# A minibinder against a bacterial NUDIX domain-containing protein

A phenylalanine near the N terminus of the target, a bacterial NUDIX domain-containing protein, sits among tyrosine, histidine and arginine side chains from a 64-residue minibinder. All structures and substitution effects described here come from computation, not experiment.

Target sequence: MDGTFVMADNFNSPSLLQAASIPYFEGNVCLVTSKSGKRWVIPKGSISKGKTAAETALLEAWEEAGLTGKLNNNPLGSYRYSKSGLSYLVTVFLMQVSSVAEVYPEHRQRLRKWVSISEANTLVQEKDLLDLLQSLPLDFALQDKSNSKAENSQGEVISR

Starting binder: QPQRFEENALYYEHNITFSAIKGGKSYEVTYTYYIQSSKFSEELREKYRKEAKEFFKEFKKENQ

In silico complex, binder last:
């Protein structure tokens, strides 16, 4: 820190916290149907007592999609939505999938589909989630472990 | 250190952005933290501001 520290706080209405993952494998992402069955979404859920966002994202990927894997070190981003008068803030991680199960907690309640990014853009109906998916960089399929470091001169934003 | 949360509680999201110039190029680093709305105070905000500064110091050392 060489004296260029600038604090910018963003005080939005307080929100209930959720976490989610965009699961990926070999250039494809995994979507699941919502609880109503009417929308294609990413695995997500409310953060349980004493859990981190990352732990929750992994748990929900297992419960809703039968997926196990490893999250990128930093969240990809976040989005907000409102439902029934409540505000939600969803922290989203990229997840490199290493295992796909056929029997998992919600396999009878949700459909699961592996799609390309372009197909995901046609299936996802929620604008804020679509915006996040469309923000994925061109090198998404070339992601590697060294991407955990903050970008230096390219203006990229890093969250912890 | 990732935060751990209370179930069904409301949180403010705080983004603290550090701007720096290195080798004639600019970059930004953002530290994000959450404060439960029922526990918000200026003292707590300052505590997290100090943590954000420590994060940036560690980040800078790791990238030199």
């Amino acid at each position: 820190m060489d004296g260029t520290f600038v604090m910018a706080d963003n005080f939005n209405s307080p929100s209930l916290l959720q976490a989610a993952s965009i699961p990926y494998f070999e250039g494809n992402v995994c979507l699941v149907t919502s609880k109503s069955g009417k929308r294609w979404v990413i695995p997500k859920g409310s953060i349980s007592k004493g859990k981190t966002a990352a732990e929750t994202a992994l748990l929900e990927a297992w419960e809703e999609a039968g997926l196990t894997g490893k999250l990128n070190n930093n969240p990809l981003g976040s989005y907000r939505y409102s439902k029934s008068g409540l505000s939600y803030l969803v922290t989203v991680f990229l997840m490199q999938v290493s295992s796909v199960a056929e029997v998992y907690p919600e396999h009878r309640q949700r459909l699961r589909k592996w799609v390309s990014i372009s197909e995901a853009n046609t299936l996802v109906q929620e604008k804020d989630l679509l915006d996040l998916l469309q923000s994925l960089p061109l090198d998404f399929a070339l992601q590697d472990k060294s991407n955990s470091k903050a970008e230096n001169s390219q203006g990229e934003v890093i969250s912890r | 250190q990732p935060q751990r949360f209370e179930e069904n509680a409301l949180y403010y999201e705080h983004n603290i952005t550090f701007s720096a110039i290195k080798g004639g190029k600019s970059y930004e680093v953002t530290y994000t933290y959450y404060i439960q709305s029922s526990k918000f105070s200026e003292e707590l905000r300052e505590k997290y501001r100090k943590e954000a500064k420590e994060f940036f110091k560690e980040f800078k050392k790791e990238n030199q």

That phenylalanine is target Phe11, on a stretch that runs beside the binder's first strand. The binder's N-terminal loop meets the target loop from Ile47 to Thr52, while its second strand and helix reach the target's C-terminal tail. All substitutions are in the binder.

## Beside the target's tail

The first variant is V29G/F55L. Binder Val29, on the second strand, grazes target Ala150, and Phe55, in the helix, rests on target Arg160. The pair is predicted to strengthen binding greatly and becomes the current lead. Neither new residue holds a steady target contact, but binder His14 gains a hydrogen bond to target Asp9, and binder Glu13 one to target Asn12. Removing bulk may let the first strand settle, though neither substitution can be credited alone.

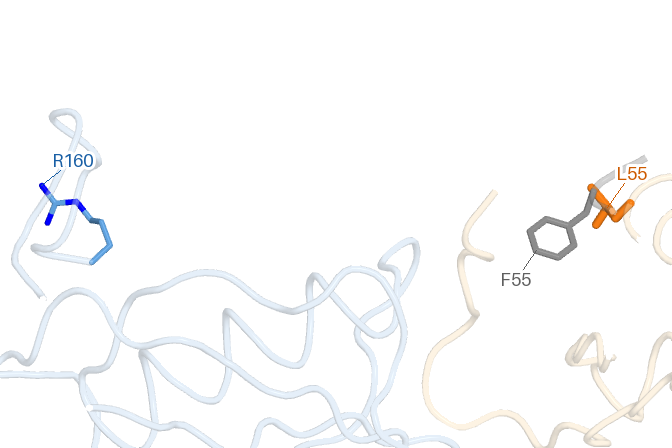
F55L beside target Arg160, with the old side chain gray, the new one orange and the target blue. These views use one predicted model apiece and draw its polar contacts as dashes; only those that persist from model to model count as bonds in the text.

## The N-terminal loop and the first strand

A9V/Y11W changes Ala9, which skims target Ser15 to Leu17, and Tyr11, which lies on target Leu17 and shares a backbone hydrogen bond with Ser15. Binding is predicted to weaken sharply. Tryptophan keeps the tyrosine's interactions and valine remains peripheral, so the contacts do not explain the loss.

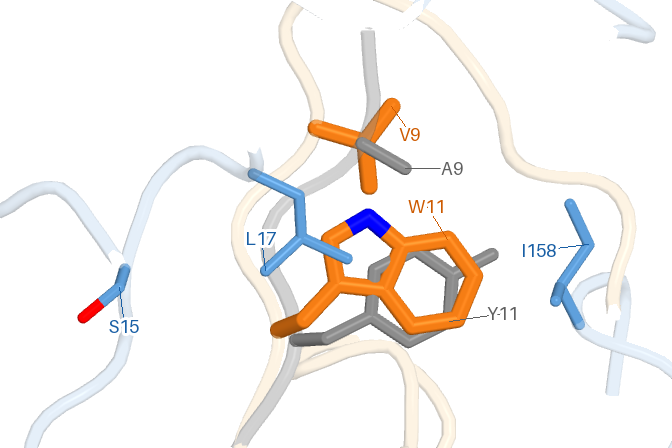
Y11W and A9V with target Ser15, Leu17 and Ile158.

E7F replaces a loop glutamate lying against target Ser48 and Lys49. This is predicted to weaken binding. The ring keeps both neighbours, while the first strand gains backbone pairing but loses packing against target Met7 and Asp9. An acid probably suits the nearby lysine better than an aromatic ring does.

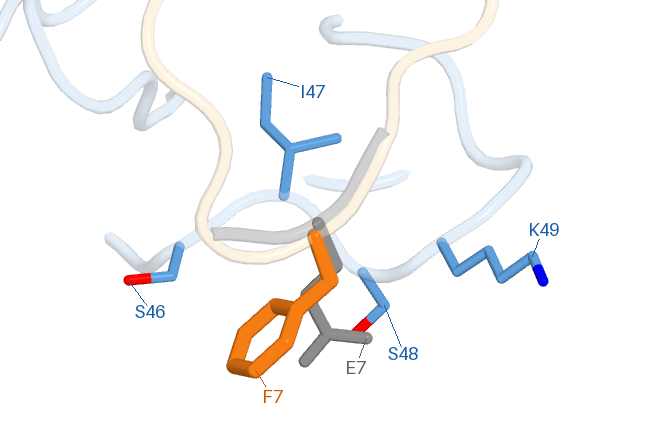
E7F with target Ser46 through Lys49.

E7A/F18D shortens the same glutamate and replaces Phe18, which covers target Phe5 and Met7. The variant is predicted to weaken binding greatly, and the binder cannot be placed reliably. A carboxylate facing that hydrophobic patch is a plausible cause, although losing Glu7 may contribute.

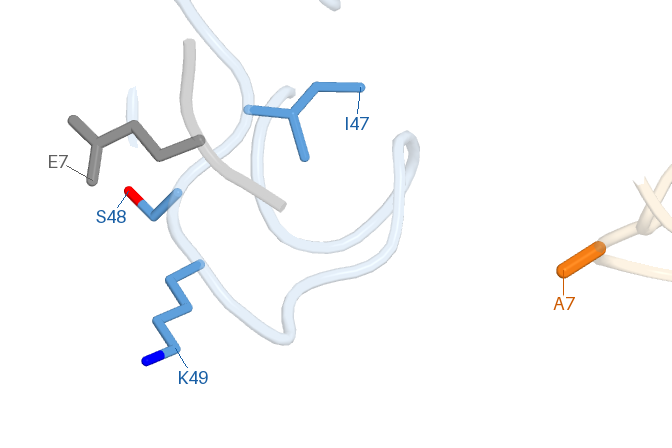
E7A overlaid on the lead's pose, with target Ile47, Ser48 and Lys49.

R4Q/F5R alters adjacent loop residues. Binder Arg4 forms a salt bridge with target Glu55 and a hydrogen bond to the Gly50 backbone; binder Phe5 nestles against target Leu17 and Ile47, its backbone bonded to Gly50 and Lys51. The prediction is weaker binding. The pose shifts, glutamine makes no lasting contact, and the new arginine only brushes target Ser46 and Ser48. The loop appears to have lost both its charged and its hydrophobic hold.

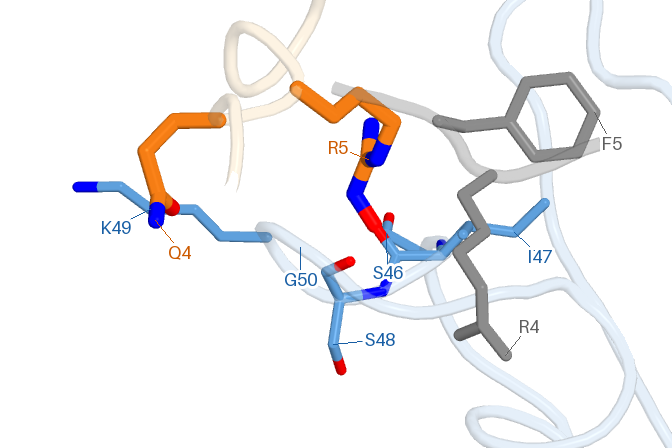
F5R and R4Q with target Ser46 through Gly50.

F5W/R45F enlarges binder Phe5 and replaces helix residue Arg45, which pairs with target Asp9 and leans on Phe11. Together they are predicted to weaken binding severely, leaving no trustworthy pose. An oversized ring, a missing salt bridge or both could be responsible.

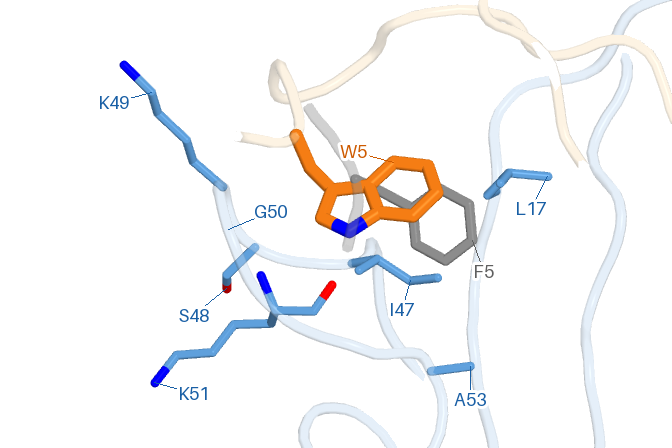
F5W overlaid on the lead's pose, near target Leu17, Ile47, Gly50 and Lys51.

In E6D/A9I, the outgoing Glu6 lies along target Lys49, while Ala9 sits at the interface rim. This variant is predicted to weaken binding. Aspartate scarcely reaches the lysine, isoleucine stays marginal, and the binder shifts, losing first-strand packing on target Met7 and Asp9. Changes in this loop may thus affect how the strand sits.

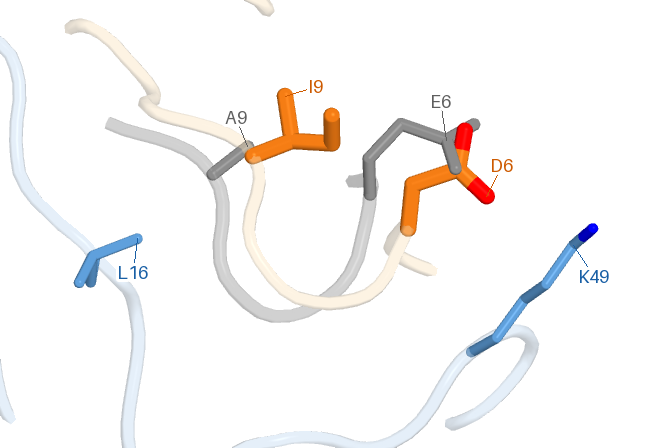
A9I and E6D with target Leu16 and Lys49.

Q3I/R49H replaces Gln3, in light contact with target Lys51 to Ala53, and helix residue Arg49, another salt-bridge partner of target Asp9. A large weakening of binding is predicted. With no dependable pose to inspect, the cause cannot be assigned to either position.

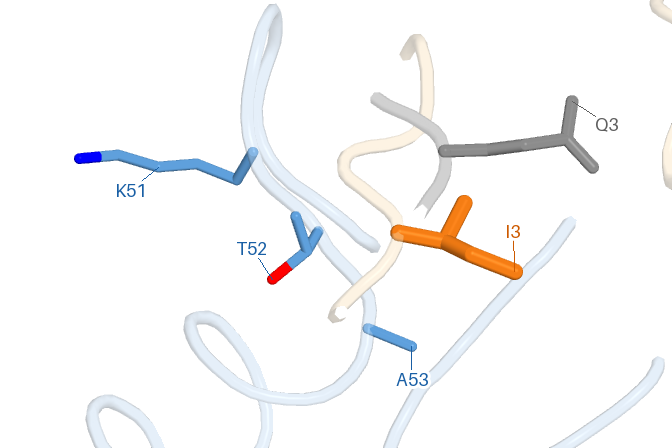
Q3I overlaid on the lead's pose, with target Lys51, Thr52 and Ala53.

E7D/Y11T trims Glu7, beside target Ser48 and Lys49, and Tyr11, over target Leu17. It is predicted to weaken binding substantially. Threonine retains the backbone bond and the leucine contact, but aspartate only grazes the target loop, and packing on target Lys51 and Leu89 is reduced. Since the charge is conserved, reach may matter at position 7, though the missing tyrosine ring could equally be the cause.

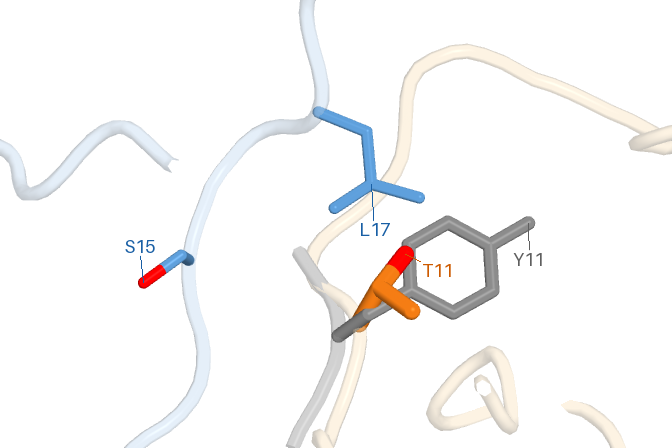
Y11T with target Ser15 and Leu17.

## Around the target's N-terminal strand and tail

K22V/K53F replaces Lys22, on the first strand, and Lys53, in the helix, which just reach target Asp2 and Phe5 respectively. The pair is predicted to strengthen binding and is carried forward. In a shifted pose, binder Phe53 packs against target Phe5, Val22 skims target Gly3, and Ser37 meets target Pro14. The aromatic contact is an attractive explanation, but it is not tested alone.

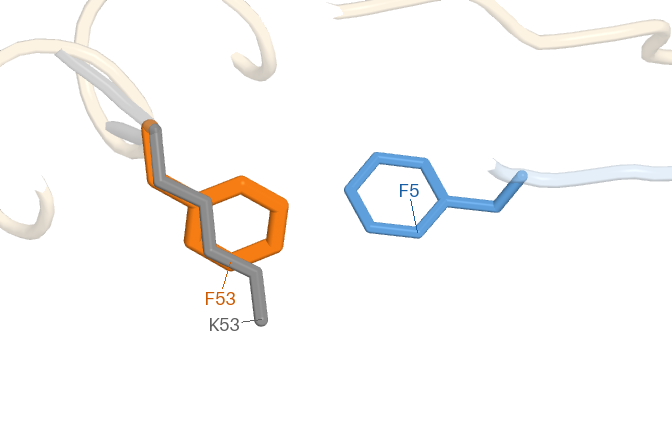
K53F with target Phe5.

G29F puts a ring on the second strand where glycine lightly touches target Ala150. Binding is predicted to weaken, so glycine stays. The phenylalanine finds no steady partner, and the binder moves, losing backbone hydrogen bonds to target Gly3 and Ala150. Bulk here probably disturbs the seating of the strands, consistent with the earlier removal of valine.

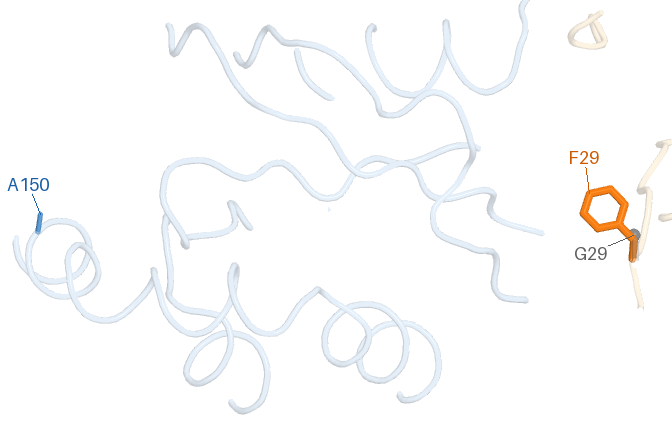
G29F with target Ala150.

S37V changes the loop serine now resting on target Pro14. It is predicted to strengthen binding and joins the current lead. Valine keeps that contact, and its nonpolar side chain likely suits the proline ring better than a hydroxyl. Binder Gly23 also regains a hydrogen bond to target Asp2, while some contacts with the tail disappear.

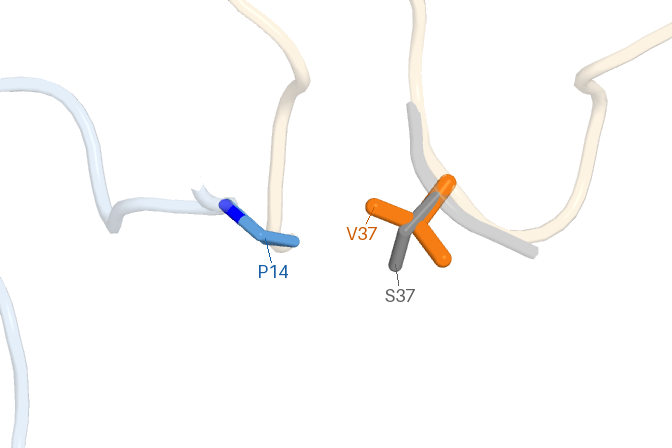
S37V with target Pro14.

Y31Q replaces a second-strand tyrosine lying on target Val157. The substitution is predicted to weaken binding. Glutamine merely brushes target Ile158, suggesting that the broad ring offers this hydrophobic part of the tail a better surface.

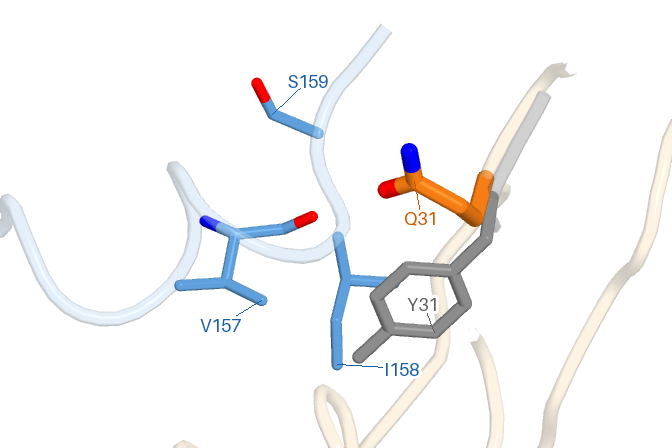
Y31Q with target Val157, Ile158 and Ser159.

## The helix and the N-terminal loop

R49I/K60V removes Arg49, which touches target Met7 and pairs with Asp9, and Lys60, which has no stable target contact. Predicted binding is essentially unchanged, and the current lead is kept. Isoleucine retains the methionine contact without the salt bridge. That bridge therefore seems dispensable here, which cautions against blaming its loss for the Q3I/R49H result.

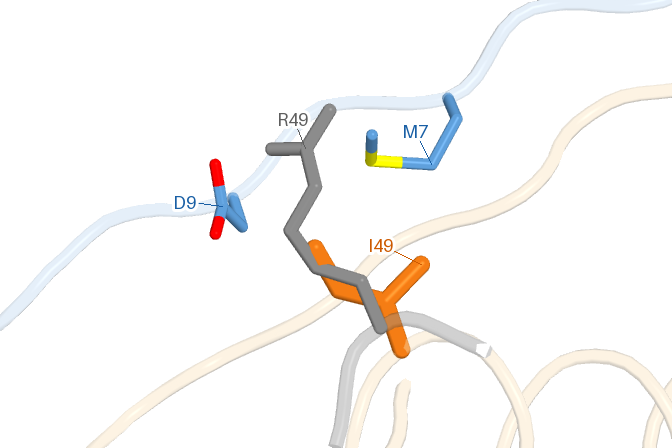
R49I with target Met7 and Asp9.

F5H/T17L changes binder Phe5, against target Leu17 and Ile47, and Thr17, whose backbone pairs with target Ala8. This combination is predicted to weaken binding greatly. Both positions keep their contacts, which leaves the loss largely unexplained, although binder Arg4 slips off target Lys51. Histidine may be too polar for its aliphatic neighbours, or leucine less suited than threonine to a strand.

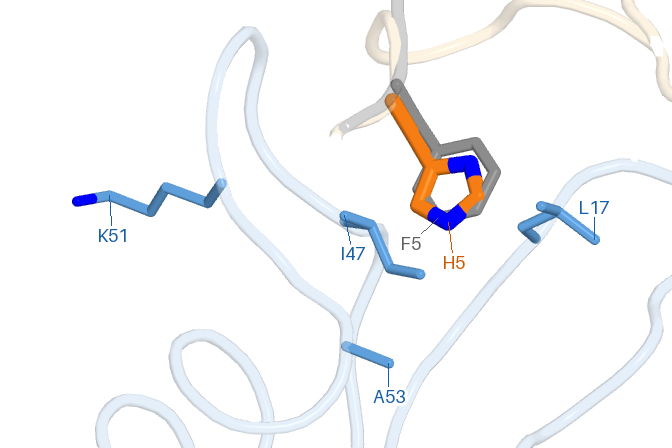
F5H with target Leu17, Ile47, Lys51 and Ala53.

E6R/L55V alters Glu6, now only glancing off target Ile47 and Lys49, and Leu55, at the edge of target Val157. Much weaker binding is predicted. Arginine stays loosely beside the lysine, and valine has no steady contact. Charge repulsion or valine's poor fit to a helix might contribute, but such faint contacts settle little.

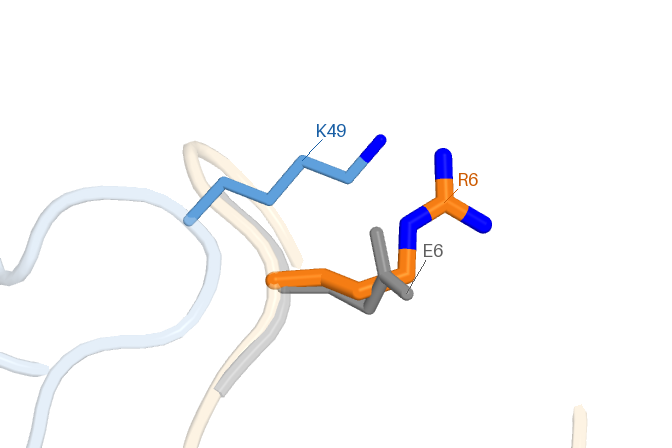
E6R with target Lys49.

## The whole interface

The best design carries K22V/V29G/S37V/K53F/F55L. It is predicted to bind much more strongly than the starting binder, with a confidently modelled interface.

Final binder: QPQRFEENALYYEHNITFSAIVGGKSYEGTYTYYIQVSKFSEELREKYRKEAFELFKEFKKENQ

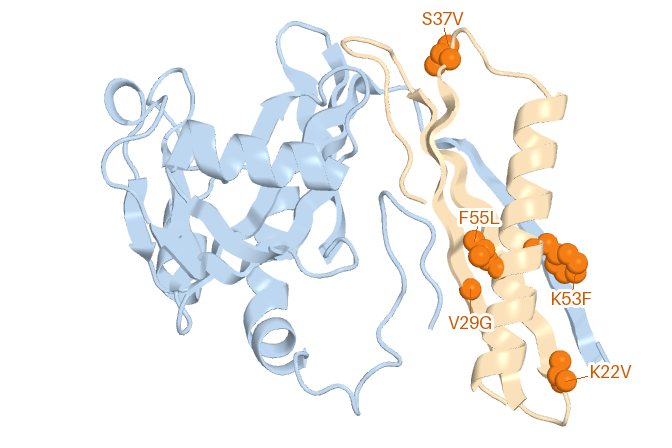
The final complex, with the target pale blue, the binder pale orange and side chains that differ from the start as orange spheres.

The predictions favor a binder whose first strand, from Glu13 to Ile21, pairs backbone to backbone with the target's N-terminal strand. Around it, they favor nonpolar cover: binder Phe18 and Phe53 on target Phe5, Val37 on target Pro14, Tyr11 on target Leu17, and Tyr31 on target Val157. Binder Tyr12, His14, Phe40 and Arg45 surround target Phe11, while salt bridges link binder Arg45 to target Asp9 and binder Glu13 to target Arg80.

In the binder's N-terminal loop, the favored arrangement has Arg4 facing target Glu55, Phe5 against target Leu17 and Ile47, and Glu7 beside target Lys49, though much of that evidence comes from paired substitutions. The predictions argue against a bulky ring at binder position 7 or 29, polar replacements for aromatic residues on hydrophobic patches, and, less certainly, shortening or reversing the loop's acidic side chains.